# Substitutions in a minibinder against a Dorea amylophila acyltransferase

Binding along exposed β-strands poses a twofold chemical problem: a partner must satisfy backbone hydrogen-bonding groups while accommodating alternating hydrophobic and polar side chains. Here the target was an acyltransferase from Dorea amylophila, possibly a single domain of it, and the binder had 75 residues.

Target sequence: YIGDFHFRTSDSQISGSAISSHKNIHLEIGSNFRCNANCIINAGSRIKMGDDCLLAWNIMILDGDGHDIYLQNGTYNENISNIFIGTHVWICANSTILKGALISDNSVVGAGTIVSKKFEHRNVLIAGKNKIVKENVNWKD

Starting binder sequence: QPIYIKLPKDWSLRLILSEEDGKWDAKLSLTSKSGESVDAEVESAGTASEALRAVLRKMAKEFLKKIGAPFEVFD

In silico complex, binder last:
């Protein structure tokens, strides 16, 4: 099955910074991608998903903040950072994947989870807010 | 405004949106597990969203023509 997902691009760009005046937005989704209702993928730089990923309901994948955030010293806080999701990842209902996230192969993102950090170990269960709660997991349809 | 797509089983998607001087190009490729590929591109759209919508609608036509199966796109 291939479920519905919707895709948006971010039109925001950091102007006047050291960032290039050219914009490239990349979205890659591997084979056998499935999602249920109300899933949003909003790419402003790069979102890559491997093969056999499953999104449940009400998933948001956002690689940017939408607006610039300035630090006290006047430099930009990074508004946009790439998202990488490996092969055979299950993202459970009401979860949010934010800029800079990395989710490695065969992992599960528990329902209602926020991921904004890099999880380089495969086969983990991530829950709550950036927390590994179990290792050496797998999943099946 | 989001756009909804249904990616066919066993097909992967690669999309590149590029901006230069306020104009947007879009390149979209769908590749099957067996290696078949359908490509669509759009040039000089006024916004990224316009480029995305245009390339997706073009892919819907090209995919049906070449593969004989739907690539569904709707607002």
């Amino acid at each position: 099955y291939i479920g519905d997902f919707h895709f948006r691009t971010s039109d925001s760009q950091i102007s006047g910074s050291a960032i290039s005046s050219h914009k490239n937005i990349h979205l890659e989704i591997g084979s056998n991608f499935r999602c249920n209702a109300n899933c949003i993928i909003n790419a402003g730089s790069r979102i890559k998903m491997g093969d056999d990923c499953l999104l449940a309901w009400n998933i948001m994948i956002l690689d940017g903040d939408g607006h610039d955030i300035y630090l006290q010293n006047g430099t930009y806080n990074e508004n946009i950072s790439n998202i990488f999701i490996g092969t055979h990842v299950w993202i459970c209902a009401n979860s949010t994947i934010l800029k800079g996230a990395l989710i490695s192969d065969n992992s599960v993102v528990g329902a209602g989870t926020i991921v904004s950090k890099k999880f380089e170990h495969r086969n983990v269960l991530i829950a709550g807010k950036n927390k590994i709660v179990k290792e050496n997991v797998n999943w099946k349809d | 405004q989001p756009i909804y797509i249904k990616l066919p089983k066993d097909w992967s998607l690669r999309l590149i949106l590029s901006e230069e001087d306020g104009k947007w190009d879009a390149k979209l490729s769908l590749t099957s597990k067996s290696g078949e590929s359908v490509d669509a591109e759009v040039e000089s759209a006024g916004t990224a969203s316009e480029a995305l919508r245009a390339v997706l609608r073009k892919m819907a036509k090209e995919f049906l023509k070449k593969i004989g199966a739907p690539f569904e796109v709707f607002d």

All structures and binding changes came from computational predictions of the interface, not from measurement. Each mutant was built on and compared with the best design so far, the incumbent, and its substitutions were carried forward only where stated.

## L7N+L13R+E19V

L7N+L13R+E19V gave a steep decline in predicted affinity. Binder Leu7 and Leu13, in a loop and strand 2, had rested against target Ile29 and Leu27, respectively, and Glu19 against target Lys23. The mutant could not be placed reliably, plausibly because polar groups suited the leucines' hydrophobic surroundings poorly.

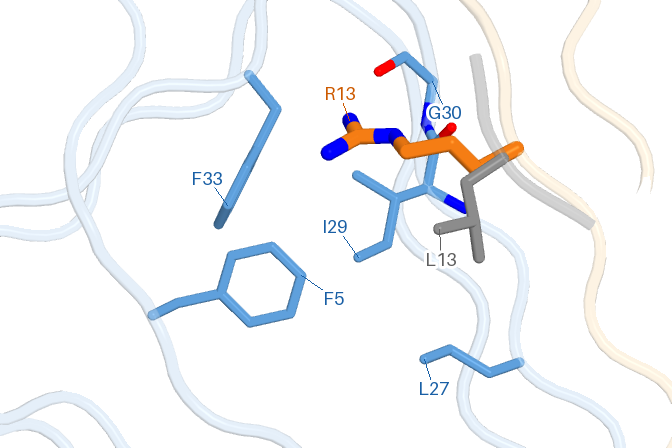
L13R overlaid on the incumbent's pose near target Leu27 and Ile29, with the old side chain gray, the new one orange and target residues blue. Dashes in these pictures mark polar contacts in a single prediction; the discussion ignores those that don't recur across predictions.

## I3V+I5Y+R14W

I3V+I5Y+R14W was predicted to disfavor binding. In binder strand 1, Val3 lacked isoleucine's backbone hydrogen bond to target Phe7, and Tyr5 leaned on that phenylalanine instead of target Phe5. Binder Trp14 still touched target Glu28 but, being uncharged, could not keep arginine's salt bridge.

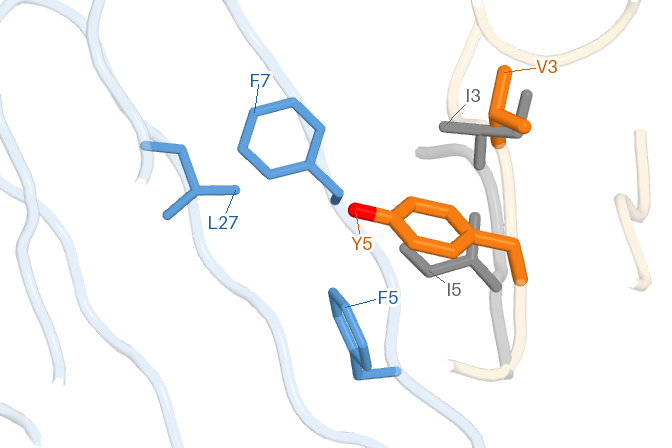
I5Y and I3V beside target Phe5, Phe7 and Leu27.

## L15K+W24E+L52M

With L15K+W24E+L52M, the model bound the target far more loosely. Binder Leu15 had covered target Phe7 and Leu27, Trp24 in strand 3 had met target Lys23 and Ile25, and helical Leu52 had adjoined target Phe7. No dependable pose emerged, suggesting that this largely nonpolar surface resisted the added charges.

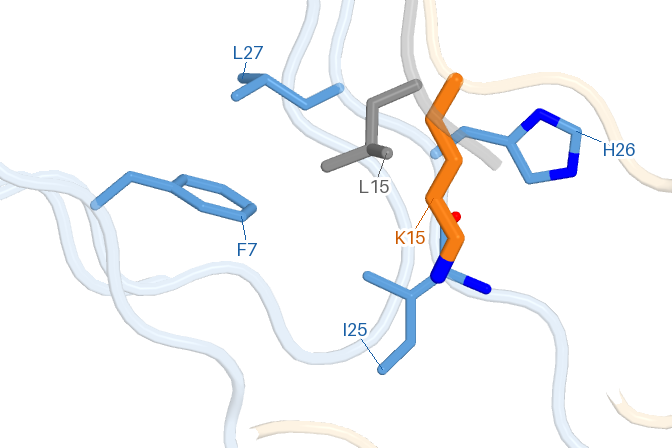
L15K overlaid on the incumbent's pose near target Phe7, Ile25 and Leu27.

## L7M+I16T+L17F

Under L7M+I16T+L17F, predicted binding was much worse. Binder Met7 contacted target Phe33 instead of Ile29, Thr16 largely gave up isoleucine's packing on target His26, and Phe17 kept leucine's contacts with target Thr9 and Ile25. Hydrogen bonds to target His6 and Asn24 disappeared elsewhere, so the cause may have been distributed.

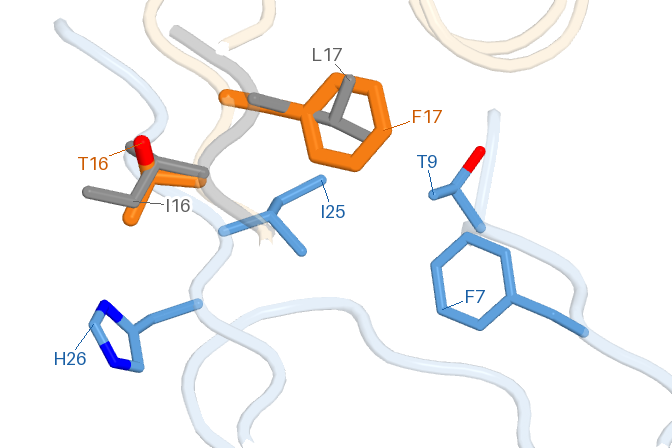
L17F and I16T beside target Thr9, Ile25 and His26.

## P2E+L7M+S18E

P2E+L7M+S18E represented a predicted gain and became the incumbent. Binder Pro2, in the N-terminal loop, had simply lain against target His6; Glu2 added a hydrogen bond to it and a salt bridge to target Arg8. Flexible Met7 reached both target Ile29 and Phe33. Binder Glu18 forfeited serine's hydrogen bond to target Asn24, while Glu19 gained a salt bridge to target Lys23. Charge pairing and broader packing could both have contributed.

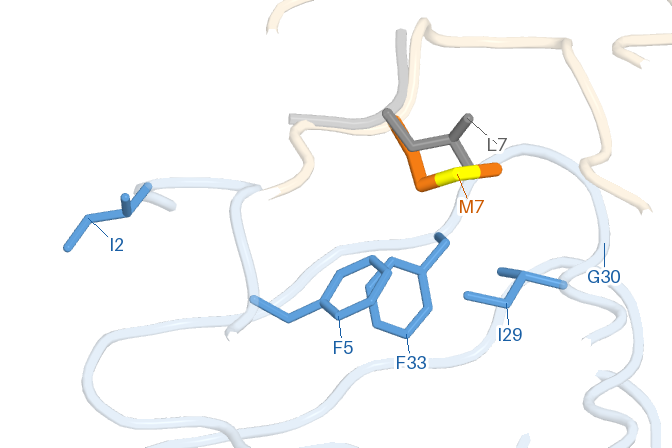
L7M beside target Phe5, Ile29 and Phe33.

## Y4L+K6R+E41K

Predicted affinity fell sharply with Y4L+K6R+E41K. Binder Tyr4 and Lys6 had touched target His6 and Asp4, respectively, whereas Glu41 in strand 4 had no stable partner. The mutant's placement was uncertain, and the old contacts did not identify a cause.

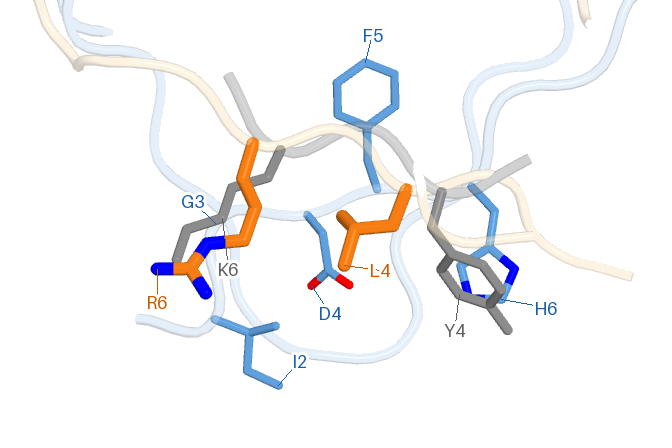
Y4L and K6R overlaid on the incumbent's pose near target Asp4, Phe5 and His6.

## Y4L+K9R+I16D

Y4L+K9R+I16D favored binding in the model and became the incumbent. Where tyrosine had met target His6, binder Leu4 spanned target Asp4, Phe5 and His6. Binder Asp16 replaced packing on target His26 with a hydrogen bond. Binder Lys6 gained a salt bridge to target Asp4, and Met7 a backbone hydrogen bond to target Gly3. Together these apparently outweighed any repulsion between binder Arg9 and target Arg34. Y4L alone was thus unlikely to explain the preceding decline.

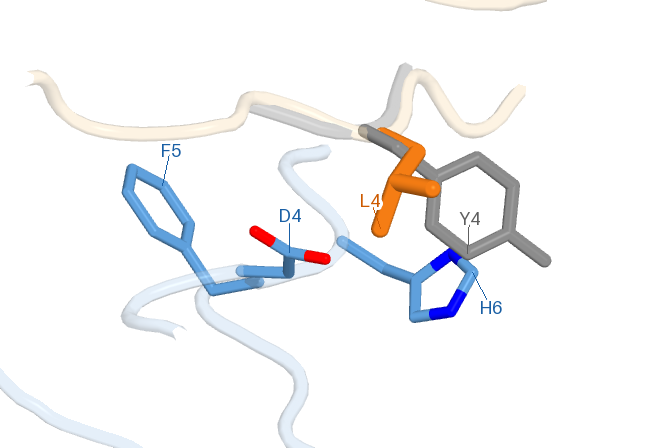
Y4L beside target Asp4, Phe5 and His6.

## E2P+I3P+D16I

The E2P+I3P+D16I mutant was expected to bind about as tightly as the incumbent. Binder Pro2 lost the salt bridge to target Arg8 but hydrogen-bonded to target His6 through its backbone, and Pro3 retained the backbone bond to target Phe7. Binder Ile16 again packed against target His26. Neither acidic side chain appeared indispensable in this combination.

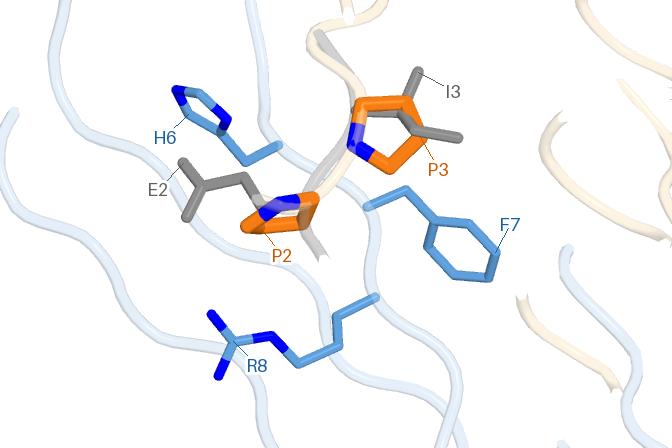
E2P and I3P beside target His6, Phe7 and Arg8.

## R9Q+E18W+S49T

Under R9Q+E18W+S49T, computed binding was essentially unaffected. Binder Gln9 removed the like-charge approach to target Arg34 and formed a backbone hydrogen bond with target Asn32. Binder Trp18 settled against target Asn24, which glutamate had only grazed, and helical Thr49 stayed as marginal as serine. These positions seemed peripheral.

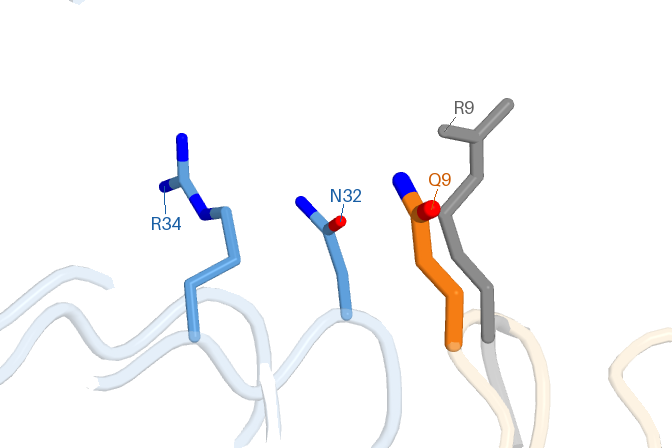
R9Q beside target Asn32 and Arg34.

## L4F+L13I+L17V

L4F+L13I+L17V amounted to a large predicted loss. The pose shifted, and binder Phe4 lost leucine's packing along target Asp4 to His6. Binder Ile13 exchanged target Leu27 for Ile29, while Val17 kept its backbone bond but no longer packed against target Thr9 and Ile25. The β-branched side chains may have lacked leucine's reach.

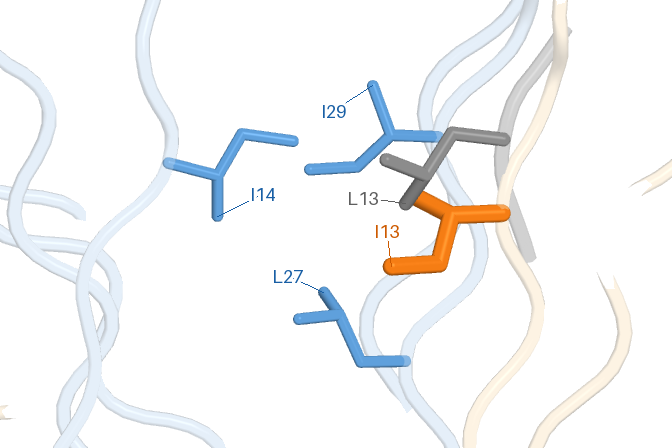
L13I beside target Leu27 and Ile29.

## I3R+L13K+E18I

I3R+L13K+E18I produced a marked decline in predicted affinity. Binder Ile3 had bonded to the backbone of target Phe7, and Glu18 had made little contact. No credible complex resulted; as with arginine earlier, a charge at binder position 13, beside target Leu27, was a plausible liability.

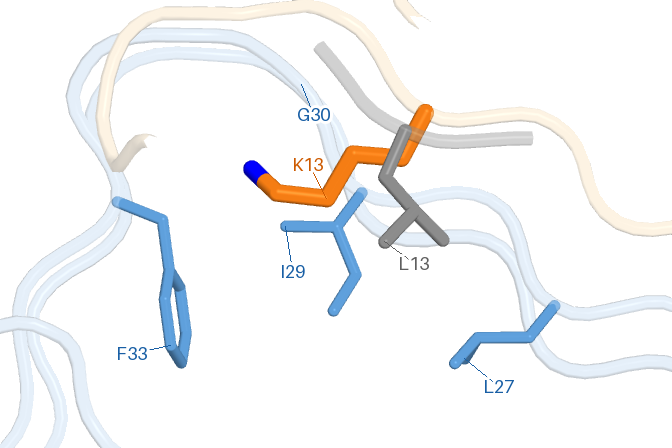
L13K overlaid on the incumbent's pose near target Leu27, Ile29 and Phe33.

## L13V+L17A+L52Y

L13V+L17A+L52Y disfavored binding in the prediction. Binder Val13 and Ala17 preserved their backbone bonds but lost packing on target Leu27 and on target Thr9 and Ile25, respectively. Binder Tyr52 extended leucine's contact with target Phe7 to Arg8 and Thr9, apparently without making up for the shortened side chains.

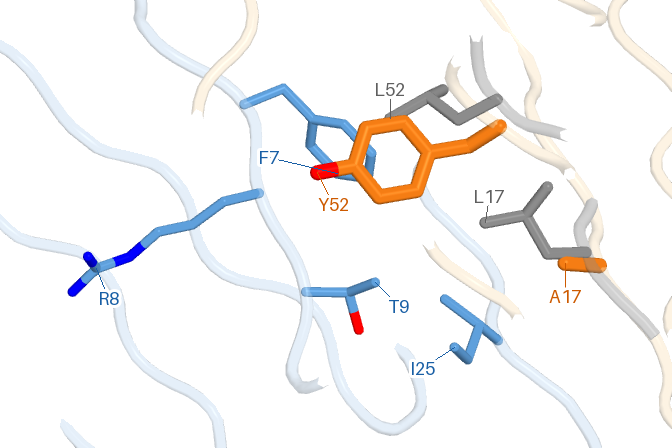
L17A and L52Y beside target Phe7, Arg8, Thr9 and Ile25.

## Q1S+L15K+L17F

The Q1S+L15K+L17F mutant was predicted to bind far more loosely. Binder Lys15 found a salt bridge with target Asp11 but left target Phe7. Binder Phe17 lost contact with target Thr9, and Ser1 lost glutamine's faint contacts. The new ion pair was probably a poor exchange for hydrophobic packing.

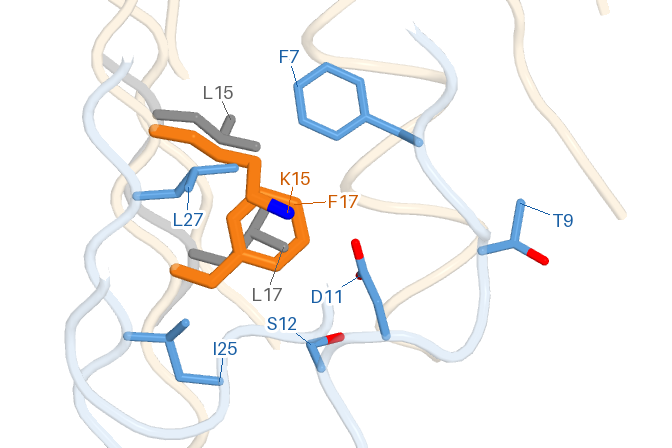
L15K and L17F beside target Phe7, Thr9, Asp11, Ile25 and Leu27.

## M7I+L13W+D16L

Under M7I+L13W+D16L, modelled binding was much worse. Binder Met7 had nestled among target Phe5, Ile29 and Phe33, and Asp16 had hydrogen-bonded to target His26. No pose was trustworthy, although tryptophan may have been too bulky for the space beside target Leu27.

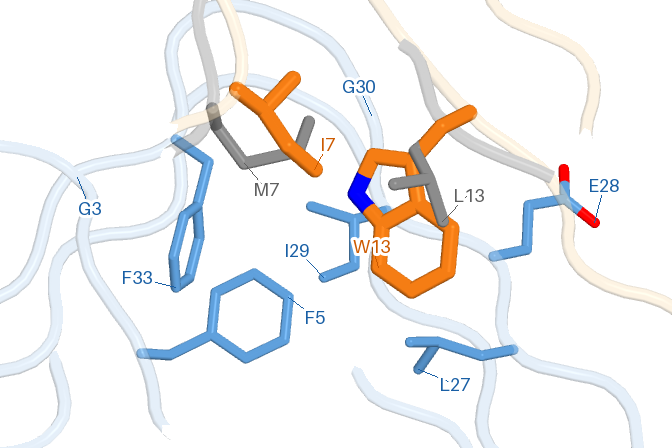
L13W and M7I overlaid on the incumbent's pose near target Phe5, Leu27, Ile29 and Phe33.

## K6R+L13M+E19L

K6R+L13M+E19L made little predicted difference. Binder Arg6 preserved the salt bridge to target Asp4, and Leu19 kept glutamate's backbone bond and packing with target Lys23. Binder Met13 retained target Leu27 and added Ile29, suggesting that a flexible, nonpolar chain could stand in for leucine.

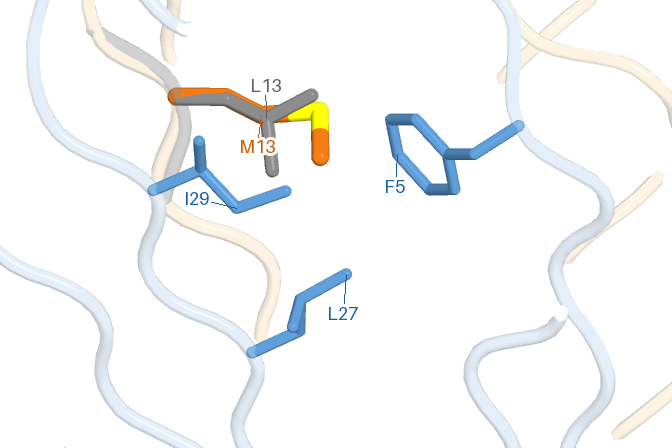
L13M beside target Phe5, Leu27 and Ile29.

## K6Y+L13F+L15K

Computed affinity dropped steeply with K6Y+L13F+L15K. The mutant could not be positioned with confidence. Binder Tyr6 removed the charge paired with target Asp4, while Phe13 and Lys15 put a rigid ring and a charge where leucines had met target Leu27; any could have contributed.

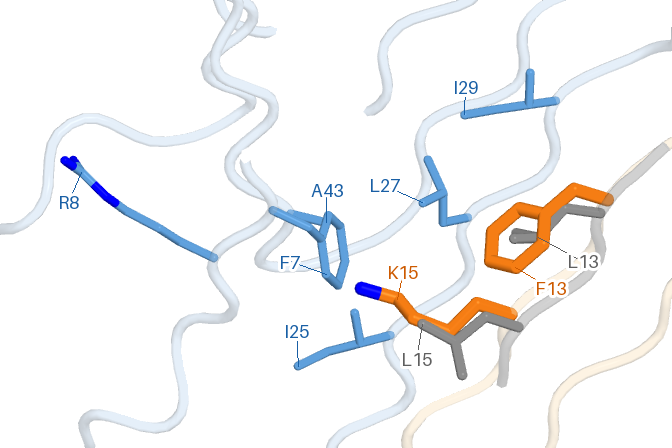
L15K and L13F overlaid on the incumbent's pose near target Phe7, Leu27 and Ile29.

## I3L+D16I+E18S

I3L+D16I+E18S was predicted to disfavor binding strongly, and yielded no reliable pose. Binder Ile16 and Ser18 restored starting residues facing target His26 and Asn24. That cast suspicion on Leu3, at the backbone pairing with target Phe7, but the contacts offered no explanation.

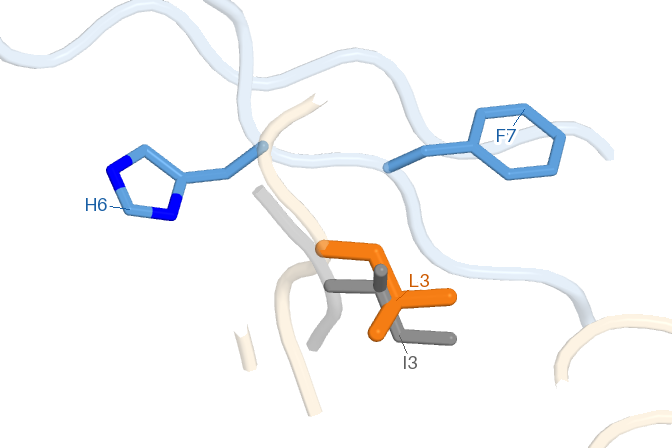
I3L overlaid on the incumbent's pose near target His6 and Phe7.

## R14H+L17M+L52D

With R14H+L17M+L52D, the model bound far more loosely. Binder His14 replaced the salt bridge to target Glu28 with a hydrogen bond. Binder Met17 traded target Thr9 for Gly16, and Asp52 abandoned target Phe7 to bond with that glycine's backbone. The pose shifted and contacts with target Gly3, Asp4 and Phe5 were lost, perhaps reflecting disturbed packing around target Phe7.

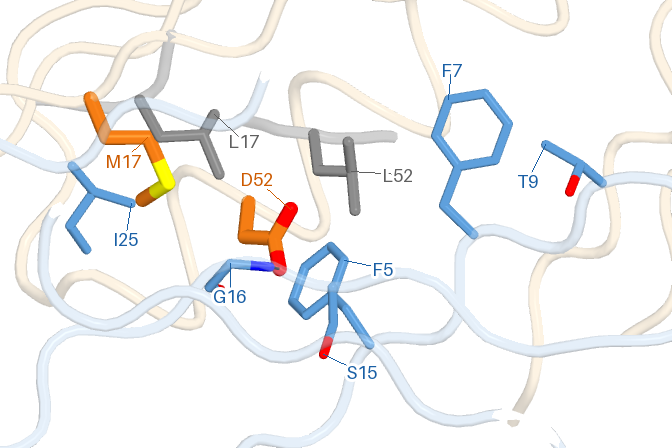
L17M and L52D beside target Phe7, Thr9, Gly16 and Ile25.

## The final design and the site's preferences

The best design combined P2E+L7M+S18E with Y4L+K9R+I16D. It had a confidently modelled interface and far better predicted binding than the start.

Final binder sequence: QEILIKMPRDWSLRLDLEEEDGKWDAKLSLTSKSGESVDAEVESAGTASEALRAVLRKMAKEFLKKIGAPFEVFD

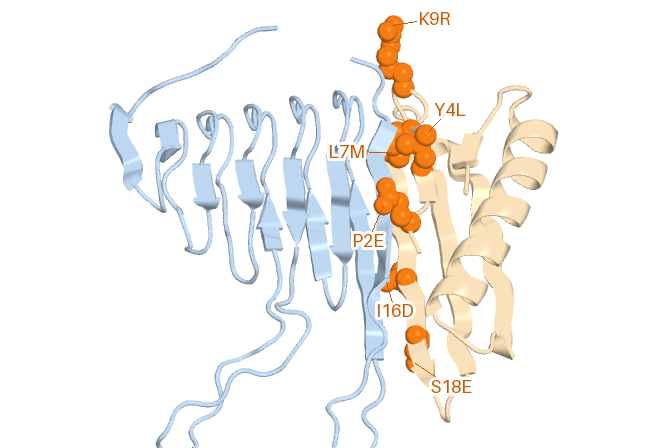
The final complex, with the target pale blue, the binder pale orange and side chains differing from the start as orange spheres.

The predictions favored backbone pairing of binder strand 1 along target Gly3 to Phe7, and of strand 2 along target Lys23 to Ile29. Leucines at binder positions 13, 15 and 17 covered target Leu27, Phe7 and Ile25, supported by binder Ile5, Met7, Trp24 and Leu52. Around this core, the favored design placed binder Leu4 along target Asp4 to His6, an acid near target Arg8, bases near target Asp4 and Glu28, and a hydrogen-bonding partner at target His26. Binder positions 2, 9, 16, 18 and 19 accepted some variation.

The predictions argued against charged, aromatic or β-branched residues at binder position 13, where only methionine was tolerated, against lysine at 15, and against the smaller, larger and more flexible replacements tried at 17. Because substitutions always came in groups, these individual preferences remained inferences.